The target is a Roadblock/LAMTOR2 domain-containing protein from Prostigmata, a group of mites.

Target sequence: MNKFPPTMSLSEELRRDLNHLINTTEGLQAILITDRDGIPIIKATTDRPPELSLKPNFLLSTGIACEQASKLGSGRCKTITCLYDTFQIIHFNHQPIMITLIASEEANTGFLLSLESQFDPILSPLKKIVHVK

Starting binder, the first parent: NTRVISDSDLSPVFGERGGGVRLRYNDNVRARLLPSDEPGSFYLIVEFKDVPPEDVKEIQINVIERLREILQ

The structures described here, and the verdicts on binding, all come from structure prediction; none of it was measured.

### Positions 12 and 64

In the Pro12→Ile + Ile64→Met mutant, the binder's predicted hold on the target was weaker. The parent was kept, as it was whenever a mutant was predicted to be weaker. Binder Ile64, on helix 2, had packed against target Ala65, Gln68, Ala69 and Leu72; Met64 kept only Gln68. Position 12 had no steady contact before or after. Binder Ile5 and Val13 also lost contacts with Leu83, Leu113 and Ser114. The likely reason is that flexible methionine filled the groove between these target residues less firmly than branched isoleucine.

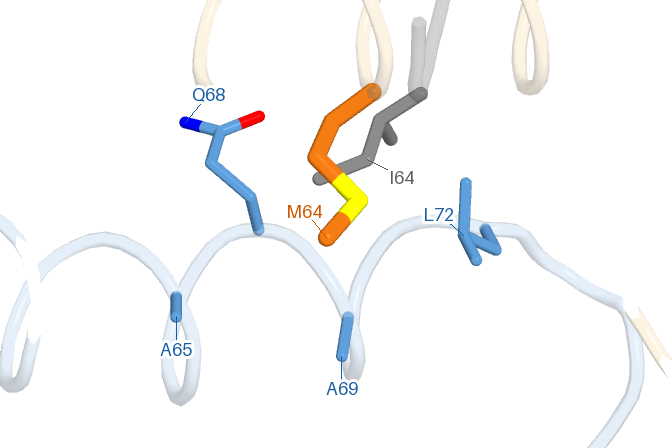
Close-up of Ile64→Met, with the old side chain in gray, the new one in orange and target residues Ala65, Gln68, Ala69 and Leu72 in blue. In every panel, a dashed line is a polar contact in that particular model; a bond that most other predictions lack is treated as absent in the text.

### Positions 42 and 56

According to the prediction, Phe42→Leu + Val56→Ile made the binder worse at holding the target. Phe42, on strand 3, had lain across target Ala69, Leu72, Ser74, Gly75, Arg76 and Cys77. Leu42 reached only Ser74 and Gly75, although the backbone pairing with Arg76 and Lys78 survived. On helix 2, Ile56 kept Val56's contacts with target Phe58 and Tyr84. The smaller, non-aromatic side chain at 42 probably covered too little of the target, though the two changes were not separated.

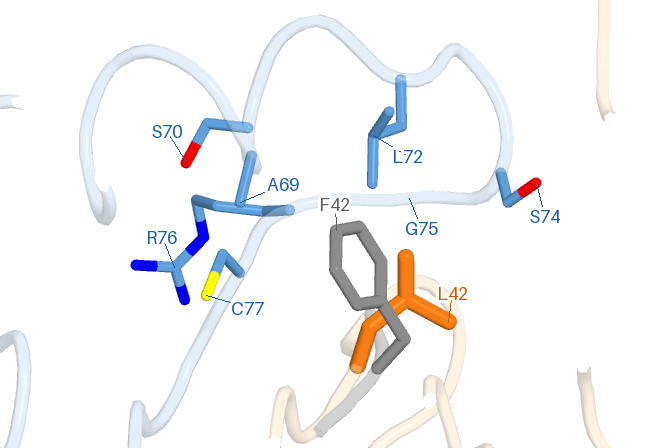
Close-up of Phe42→Leu beside target residues Ala69, Ser70, Leu72, Ser74, Gly75, Arg76 and Cys77.

### Positions 44 and 47

By the model's reckoning, the Leu44→Arg + Glu47→Leu mutant was a far weaker binder than the parent. In the parent, strand 3 residue Leu44 packed on target Ile80 while its backbone paired with Thr79 and Thr81, and Glu47 lay against Leu83. The mutant's placement on the target was too uncertain for its contacts to be read. A charged arginine in place of a greasy leucine next to Ile80 is a plausible cause, but Glu47→Leu may have contributed.

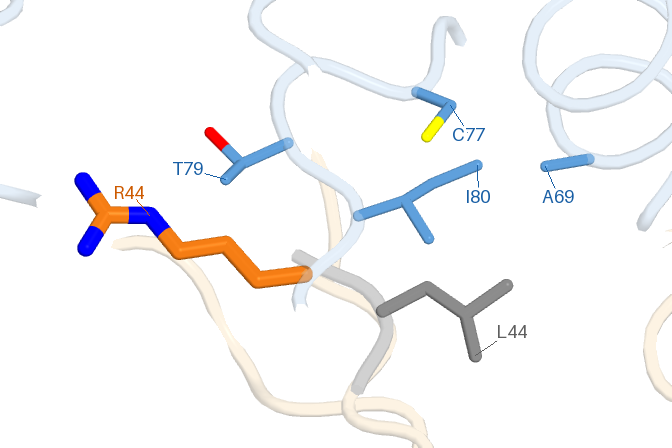
Close-up of Leu44→Arg near target residues Ala69, Cys77, Thr79 and Ile80.

### Positions 9, 47 and 67

The Asp9→Glu + Glu47→Ser + Leu67→Ile mutant was scored against the parent, and its predicted binding was judged better. All three changes were carried forward. On helix 1, Asp9 had come only marginally near target Gly110; Glu9 packed on it and its side chain hydrogen-bonded to the backbone of Thr109 and Gly110. Ser47 still touched Leu83, while Ile67 gave up Leu67's contact with Leu72. Glutamate's extra length probably let it reach the target, but the gain cannot be assigned to one change.

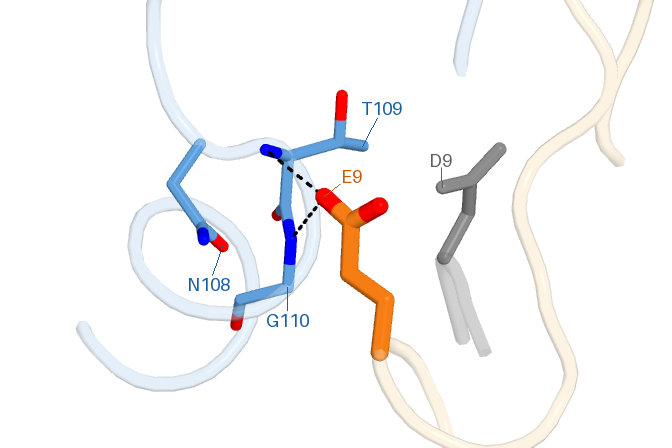
Close-up of Asp9→Glu with target residues Asn108, Thr109 and Gly110.

### Positions 46 and 56

Modelled in complex with the target, the Val46→Ala + Val56→Ala mutant was seemingly a weaker binder. On strand 3, Ala46 kept the backbone pairing with target Thr81 and Leu83. On helix 2, Ala56 packed on Tyr84 but lost Val56's light touches on Phe58 and Ser61. Farther away, Arg3 lost its hydrogen bond to the backbone of Glu105, and Glu9 its packing on Gly110. Both changes trimmed greasy bulk, which may have loosened the fit.

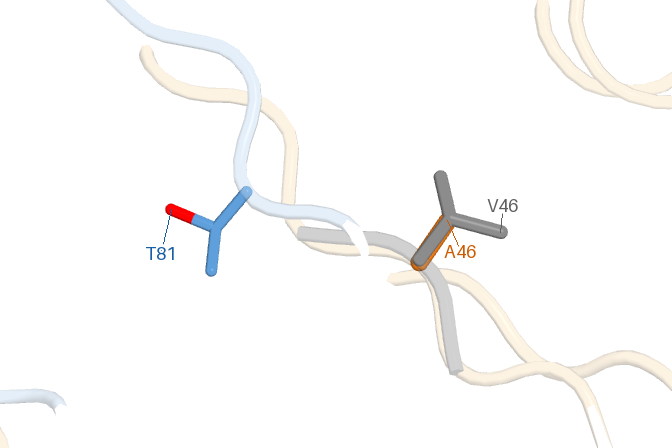
Close-up of Val46→Ala beside target residue Thr81.

### Positions 5 and 43

Ile5→Val + Tyr43→His: a better binder, by prediction. Both changes joined the parent. In the loop before helix 1, Val5 kept Ile5's packing on target Thr109 but dropped Leu83. On strand 3, His43 still packed on Lys78, as Tyr43 had, and added a hydrogen bond to Thr79. Binder Ile64 also gained contact with Gln68. The new polar contact at 43 may have helped, though the changes were not tested apart.

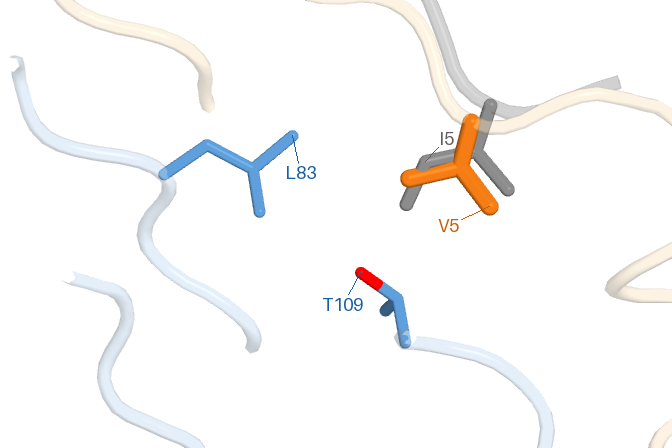
Close-up of Ile5→Val with target residues Leu83 and Thr109.

### Positions 9, 14 and 46

In the Glu9→Arg + Phe14→Tyr + Val46→Ile mutant, the binder's predicted hold on the target was weaker. Glu9 had packed on target Asn108 and Gly110 and hydrogen-bonded to the backbone of Thr109; Arg9 made no steady contact. Tyr14 still packed on Leu113, and Ile46 kept the strand pairing with Thr81 and Leu83. Nearby, Arg3, Val5 and Val13 each lost a contact. Reversing the charge at 9 is the likeliest source of the loss, given that the other sites kept their contacts.

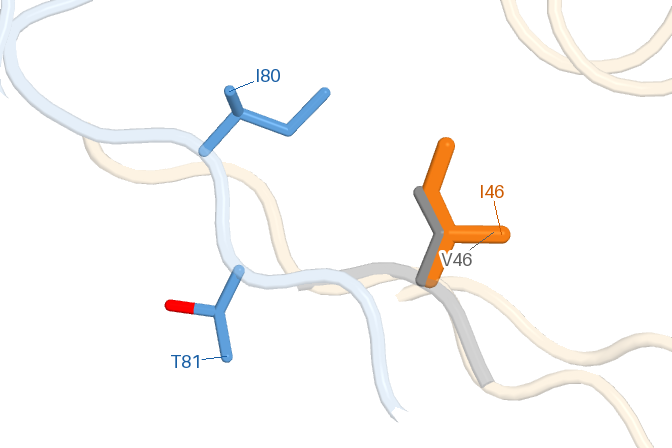
Close-up of Val46→Ile with target residues Ile80 and Thr81.

### Positions 9, 43 and 47

According to the prediction, Glu9→Asp + His43→Tyr + Ser47→Glu made the binder far worse at holding the target. These changes restored the starting residues at the three sites. Asp9 again came only marginally near target Gly110, losing Glu9's hydrogen bond to the Thr109 backbone. Tyr43 packed on Lys78 and Thr79 but lacked histidine's hydrogen bond to Thr79, and Glu47 still touched Leu83. Aspartate's shorter side chain probably accounts for the lost reach at 9; the share owed to each change is unknown.

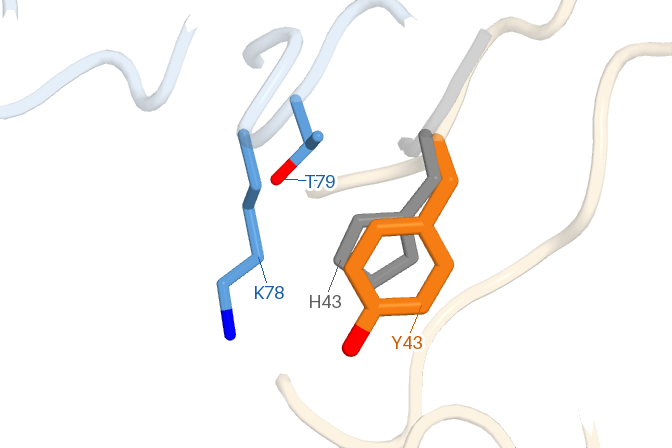
Close-up of His43→Tyr with target residues Lys78 and Thr79.

### Positions 36, 48 and 56

By the model's reckoning, the Ser36→Thr + Phe48→Thr + Val56→Lys mutant was a far weaker binder than the parent. Thr36 gained packing on target Lys78. Thr48 kept the backbone pairing with Leu83, and its side chain added a hydrogen bond to that residue's backbone, but Phe48's contact with Cys82 was gone. Lys56 lost all of Val56's packing on Phe58, Ser61, Thr62 and Tyr84. Polar replacements for greasy side chains at 48 and 56 probably cost more than the new contacts repaid.

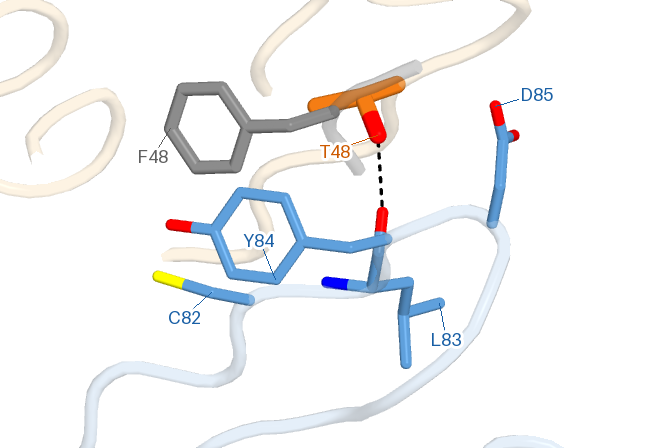
Close-up of Phe48→Thr with target residues Cys82, Leu83, Tyr84 and Asp85.

### Positions 41 and 50

The Ser41→Glu + Asp50→Arg mutant was scored against the parent, and its predicted binding was judged worse. Glu41, on strand 3, formed a salt bridge with target Arg76 and still packed on Lys78, yet neighboring binder Glu38 lost its salt bridges with both. Arg50 kept the loop's backbone hydrogen bond to Asp85 and removed a clash of like charges there. A likely reading is that Glu41 competed with Glu38 for the same positive charges rather than adding to them.

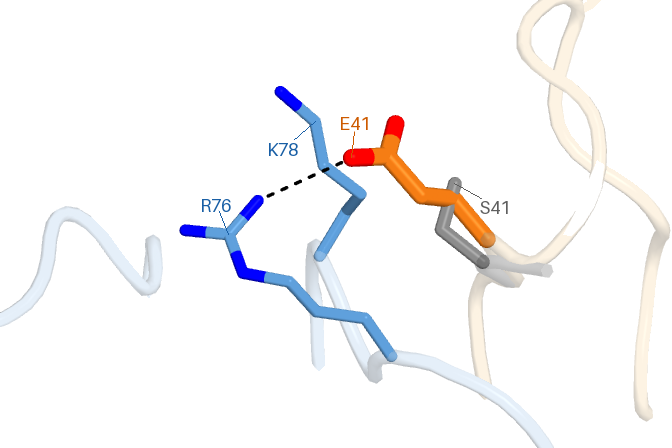
Close-up of Ser41→Glu with target residues Arg76 and Lys78.

### Positions 2 and 46

Modelled in complex with the target, the Thr2→Pro + Val46→Ile mutant was seemingly a stronger binder. Both changes were carried forward. Position 2 made no steady contact before or after, and Ile46 kept Val46's backbone pairing with target Thr81 and Leu83. Elsewhere, binder Gln60 gained a hydrogen bond to the backbone of target Ile64, while Lys57 lost its packing on Ser61. These contacts do not clearly explain the predicted gain.

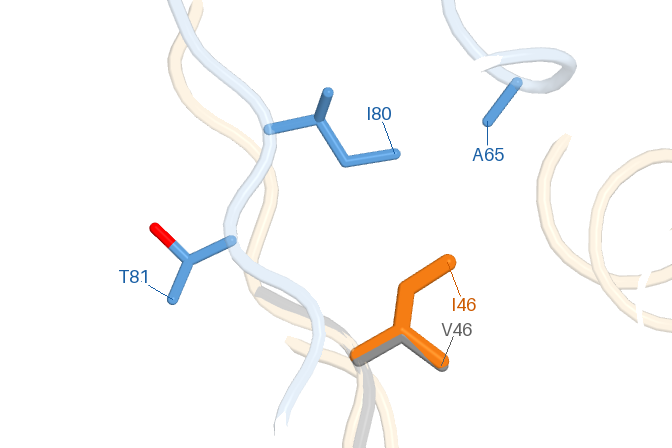
Close-up of Val46→Ile with target residues Ala65, Ile80 and Thr81.

### Positions 43 and 50

His43→Glu + Asp50→Arg: a far worse binder, by prediction. Glu43 packed on target Thr79 but lost His43's hydrogen bond to it, along with the packing on Lys78. Arg50 again kept the backbone hydrogen bond to Asp85. Near the binder's start, Arg3 lost contacts with Leu83 and Glu105, and Val5 lost Thr109. Losing the histidine's contacts may have weakened the strand's grip, but position 50 had changed too.

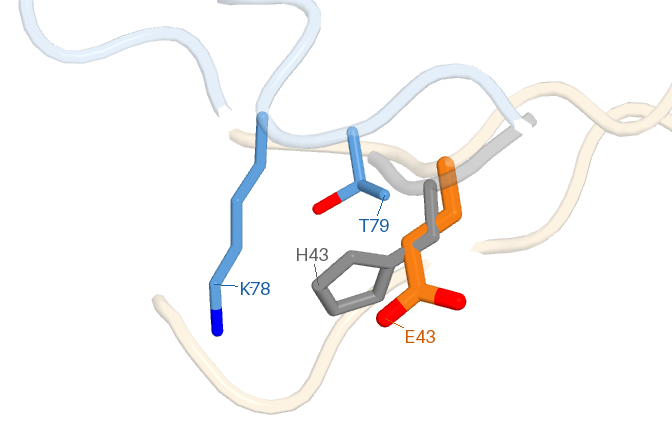
Close-up of His43→Glu, paired with Asp50→Arg, beside target residues Lys78 and Thr79.

### Positions 9, 14 and 64

In the Glu9→Gln + Phe14→Trp + Ile64→Val mutant, the binder's predicted hold on the target was far weaker. Gln9 lost Glu9's packing on target Asn108, Thr109 and Gly110 and its hydrogen bonds to the backbone there. Trp14 lost Phe14's contact with Leu113. On helix 2, Val64 kept Gln68 but not Ala65 or Ala69. Valine's smaller size offers a simple reason for the loss at 64; the overall drop cannot be divided among the sites.

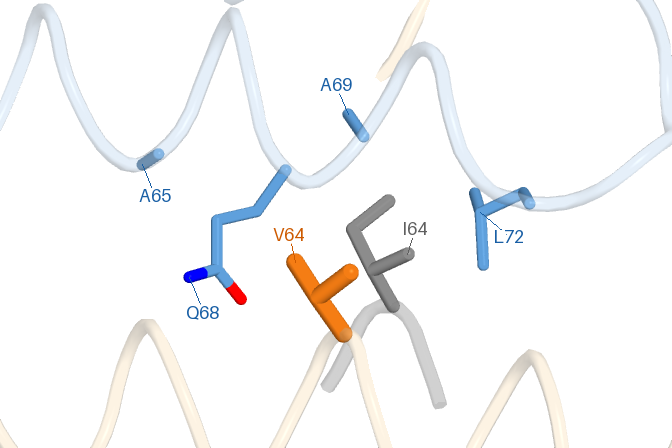
Close-up of Ile64→Val with target residues Ala65, Gln68, Ala69 and Leu72.

### Positions 5, 38 and 44

According to the prediction, Val5→Glu + Glu38→Gln + Leu44→Glu made the binder far worse at holding the target. Glu5 lost Val5's packing on target Thr109. Gln38 still touched Lys78 but lost Glu38's salt bridges with Arg76 and Lys78. Glu44 kept both the backbone pairing and the contact with Ile80. The common thread may be misplaced charge: it was removed where the target is positive and added where the parent was greasy.

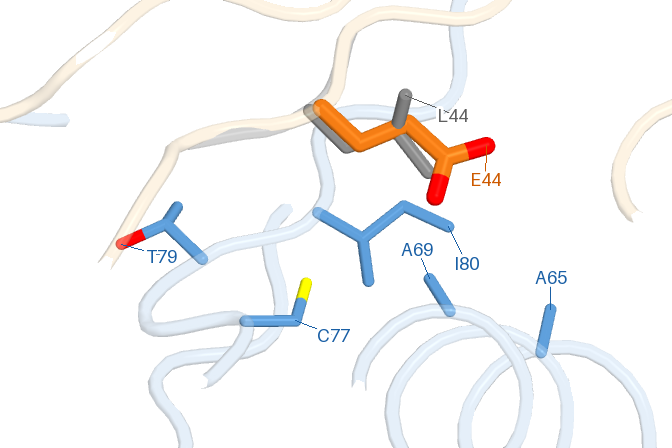
Close-up of Leu44→Glu with target residues Ala65, Ala69, Cys77, Thr79 and Ile80.

### Positions 41 and 67

By the model's reckoning, the Ser41→Glu + Ile67→Leu mutant was a weaker binder than the parent. Glu41 again bridged to target Arg76 and packed on Lys78, while binder Glu38 lost its bridge to Arg76 and Asp37 its bridge to Lys78. Leu67 packed on Leu72, which Ile67 had not steadily touched. As before, the added acid probably redistributed the salt bridges without a net benefit.

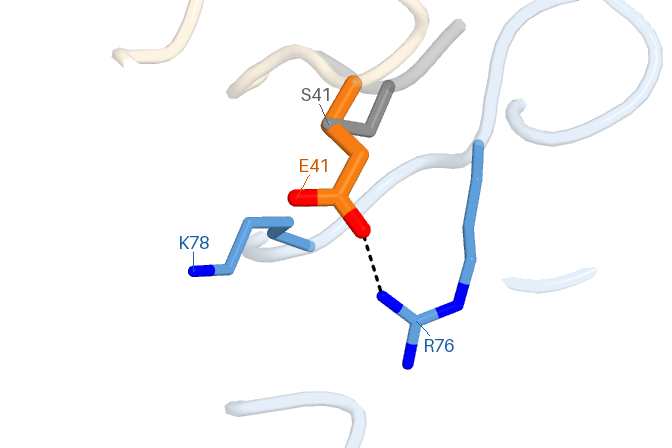
Close-up of Ser41→Glu, paired with Ile67→Leu, beside target residues Arg76 and Lys78.

### Positions 3, 42 and 64

The Arg3→Thr + Phe42→Gln + Ile64→Ser mutant was scored against the parent, and its predicted binding was judged far worse. Thr3 lost Arg3's packing on target Leu83 and its hydrogen bonds to Thr109 and the Glu105 backbone. Gln42 kept the strand pairing and Gly75 but lost Ala69, Arg76 and Cys77. Ser64 exchanged Ile64's packing for a hydrogen bond to the backbone of Ala65. Smaller or more polar side chains probably left the greasy surface poorly covered.

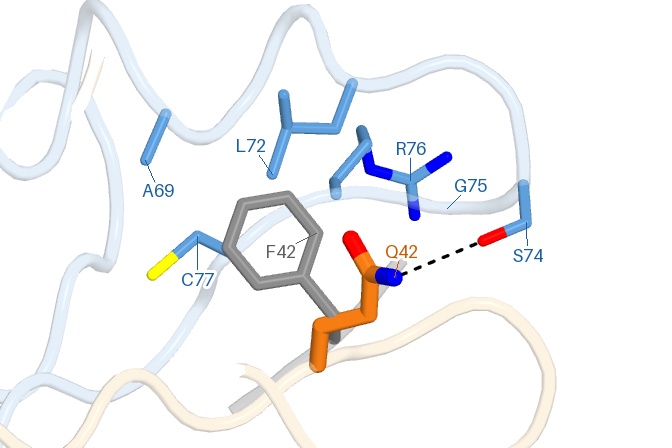
Close-up of Phe42→Gln with target residues Ala69, Leu72, Ser74, Gly75, Arg76 and Cys77.

### Positions 43 and 49

Modelled in complex with the target, the His43→Glu + Lys49→Ala mutant was seemingly a far weaker binder. Glu43 again packed on target Thr79 without the histidine's hydrogen bond or its contact with Lys78. Position 49 sat only at the fringe of Asp85 before and after. Val5 and Glu9 also lost contacts around Asn108 and Thr109. The loss of histidine's contacts is the more likely cause, since Lys49 had little contact to lose.

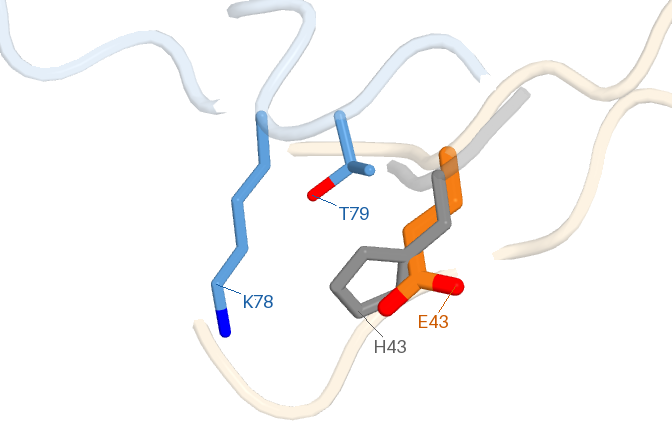
Close-up of His43→Glu, paired with Lys49→Ala, beside target residues Lys78 and Thr79.

### Positions 43 and 57

His43→Glu + Lys57→Glu: a far worse binder, by prediction. Glu43 showed the same losses at target Lys78 and Thr79. On helix 2, Glu57 packed on Phe58 and Ser61 instead of target Ile64, which Lys57 had touched. Arg3 and Val5 again lost their contacts. The repeated loss at 43 may explain much of the drop, but the effect of reversing the charge at 57 remains unresolved.

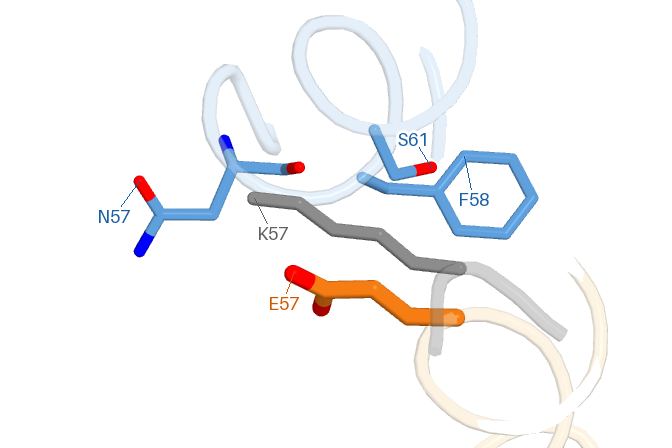
Close-up of Lys57→Glu with target residues Asn57, Phe58 and Ser61, the old binder being laid onto the new pose.

### The resulting binder

The overall best was the parent carrying Thr2→Pro, Ile5→Val, Asp9→Glu, Tyr43→His, Val46→Ile, Glu47→Ser and Leu67→Ile. It was predicted to bind far better than the starting design.

Final binder sequence: NPRVVSDSELSPVFGERGGGVRLRYNDNVRARLLPSDEPGSFHLIISFKDVPPEDVKEIQINVIERIREILQ

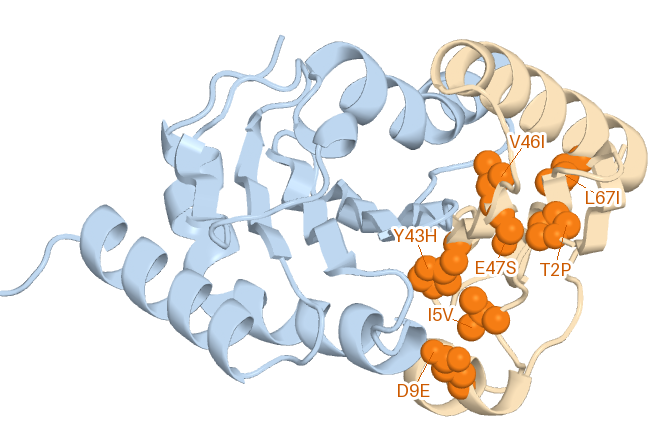
The whole final complex, with the target in pale blue, the binder in pale orange and the side chains that differ from the start as orange spheres.

### What this target wants from a binder

The predictions favor a binder whose strand 3 pairs with target residues 76–83 and presents greasy side chains beside them. Phe42 covers the most ground; leucine and glutamine both lost part of its footprint. Position 44 favors leucine, since arginine and glutamate each appeared in far weaker mutants. Position 46 tolerates valine or isoleucine, and Phe48 looks worth keeping. At 43, histidine is favored over glutamate, which fared badly with every partner tried.

Around that strand, Glu38 suits the positive charges of target Arg76 and Lys78, but a further acid at 41 disturbed the existing bridges. On helix 1, Glu9 has the length and charge to hold the target near Thr109; aspartate, glutamine and arginine all lost that hold. Arg3 supports the same region. On helix 2, Ile64 fits better than methionine, valine or serine, and position 56 favors a greasy side chain of valine's size over alanine or lysine.

Every mutant combined changes, so these preferences are inferences, not isolated effects. Arginine at 50 and glutamate at 57 appeared only in weaker company, and their own effects remain open.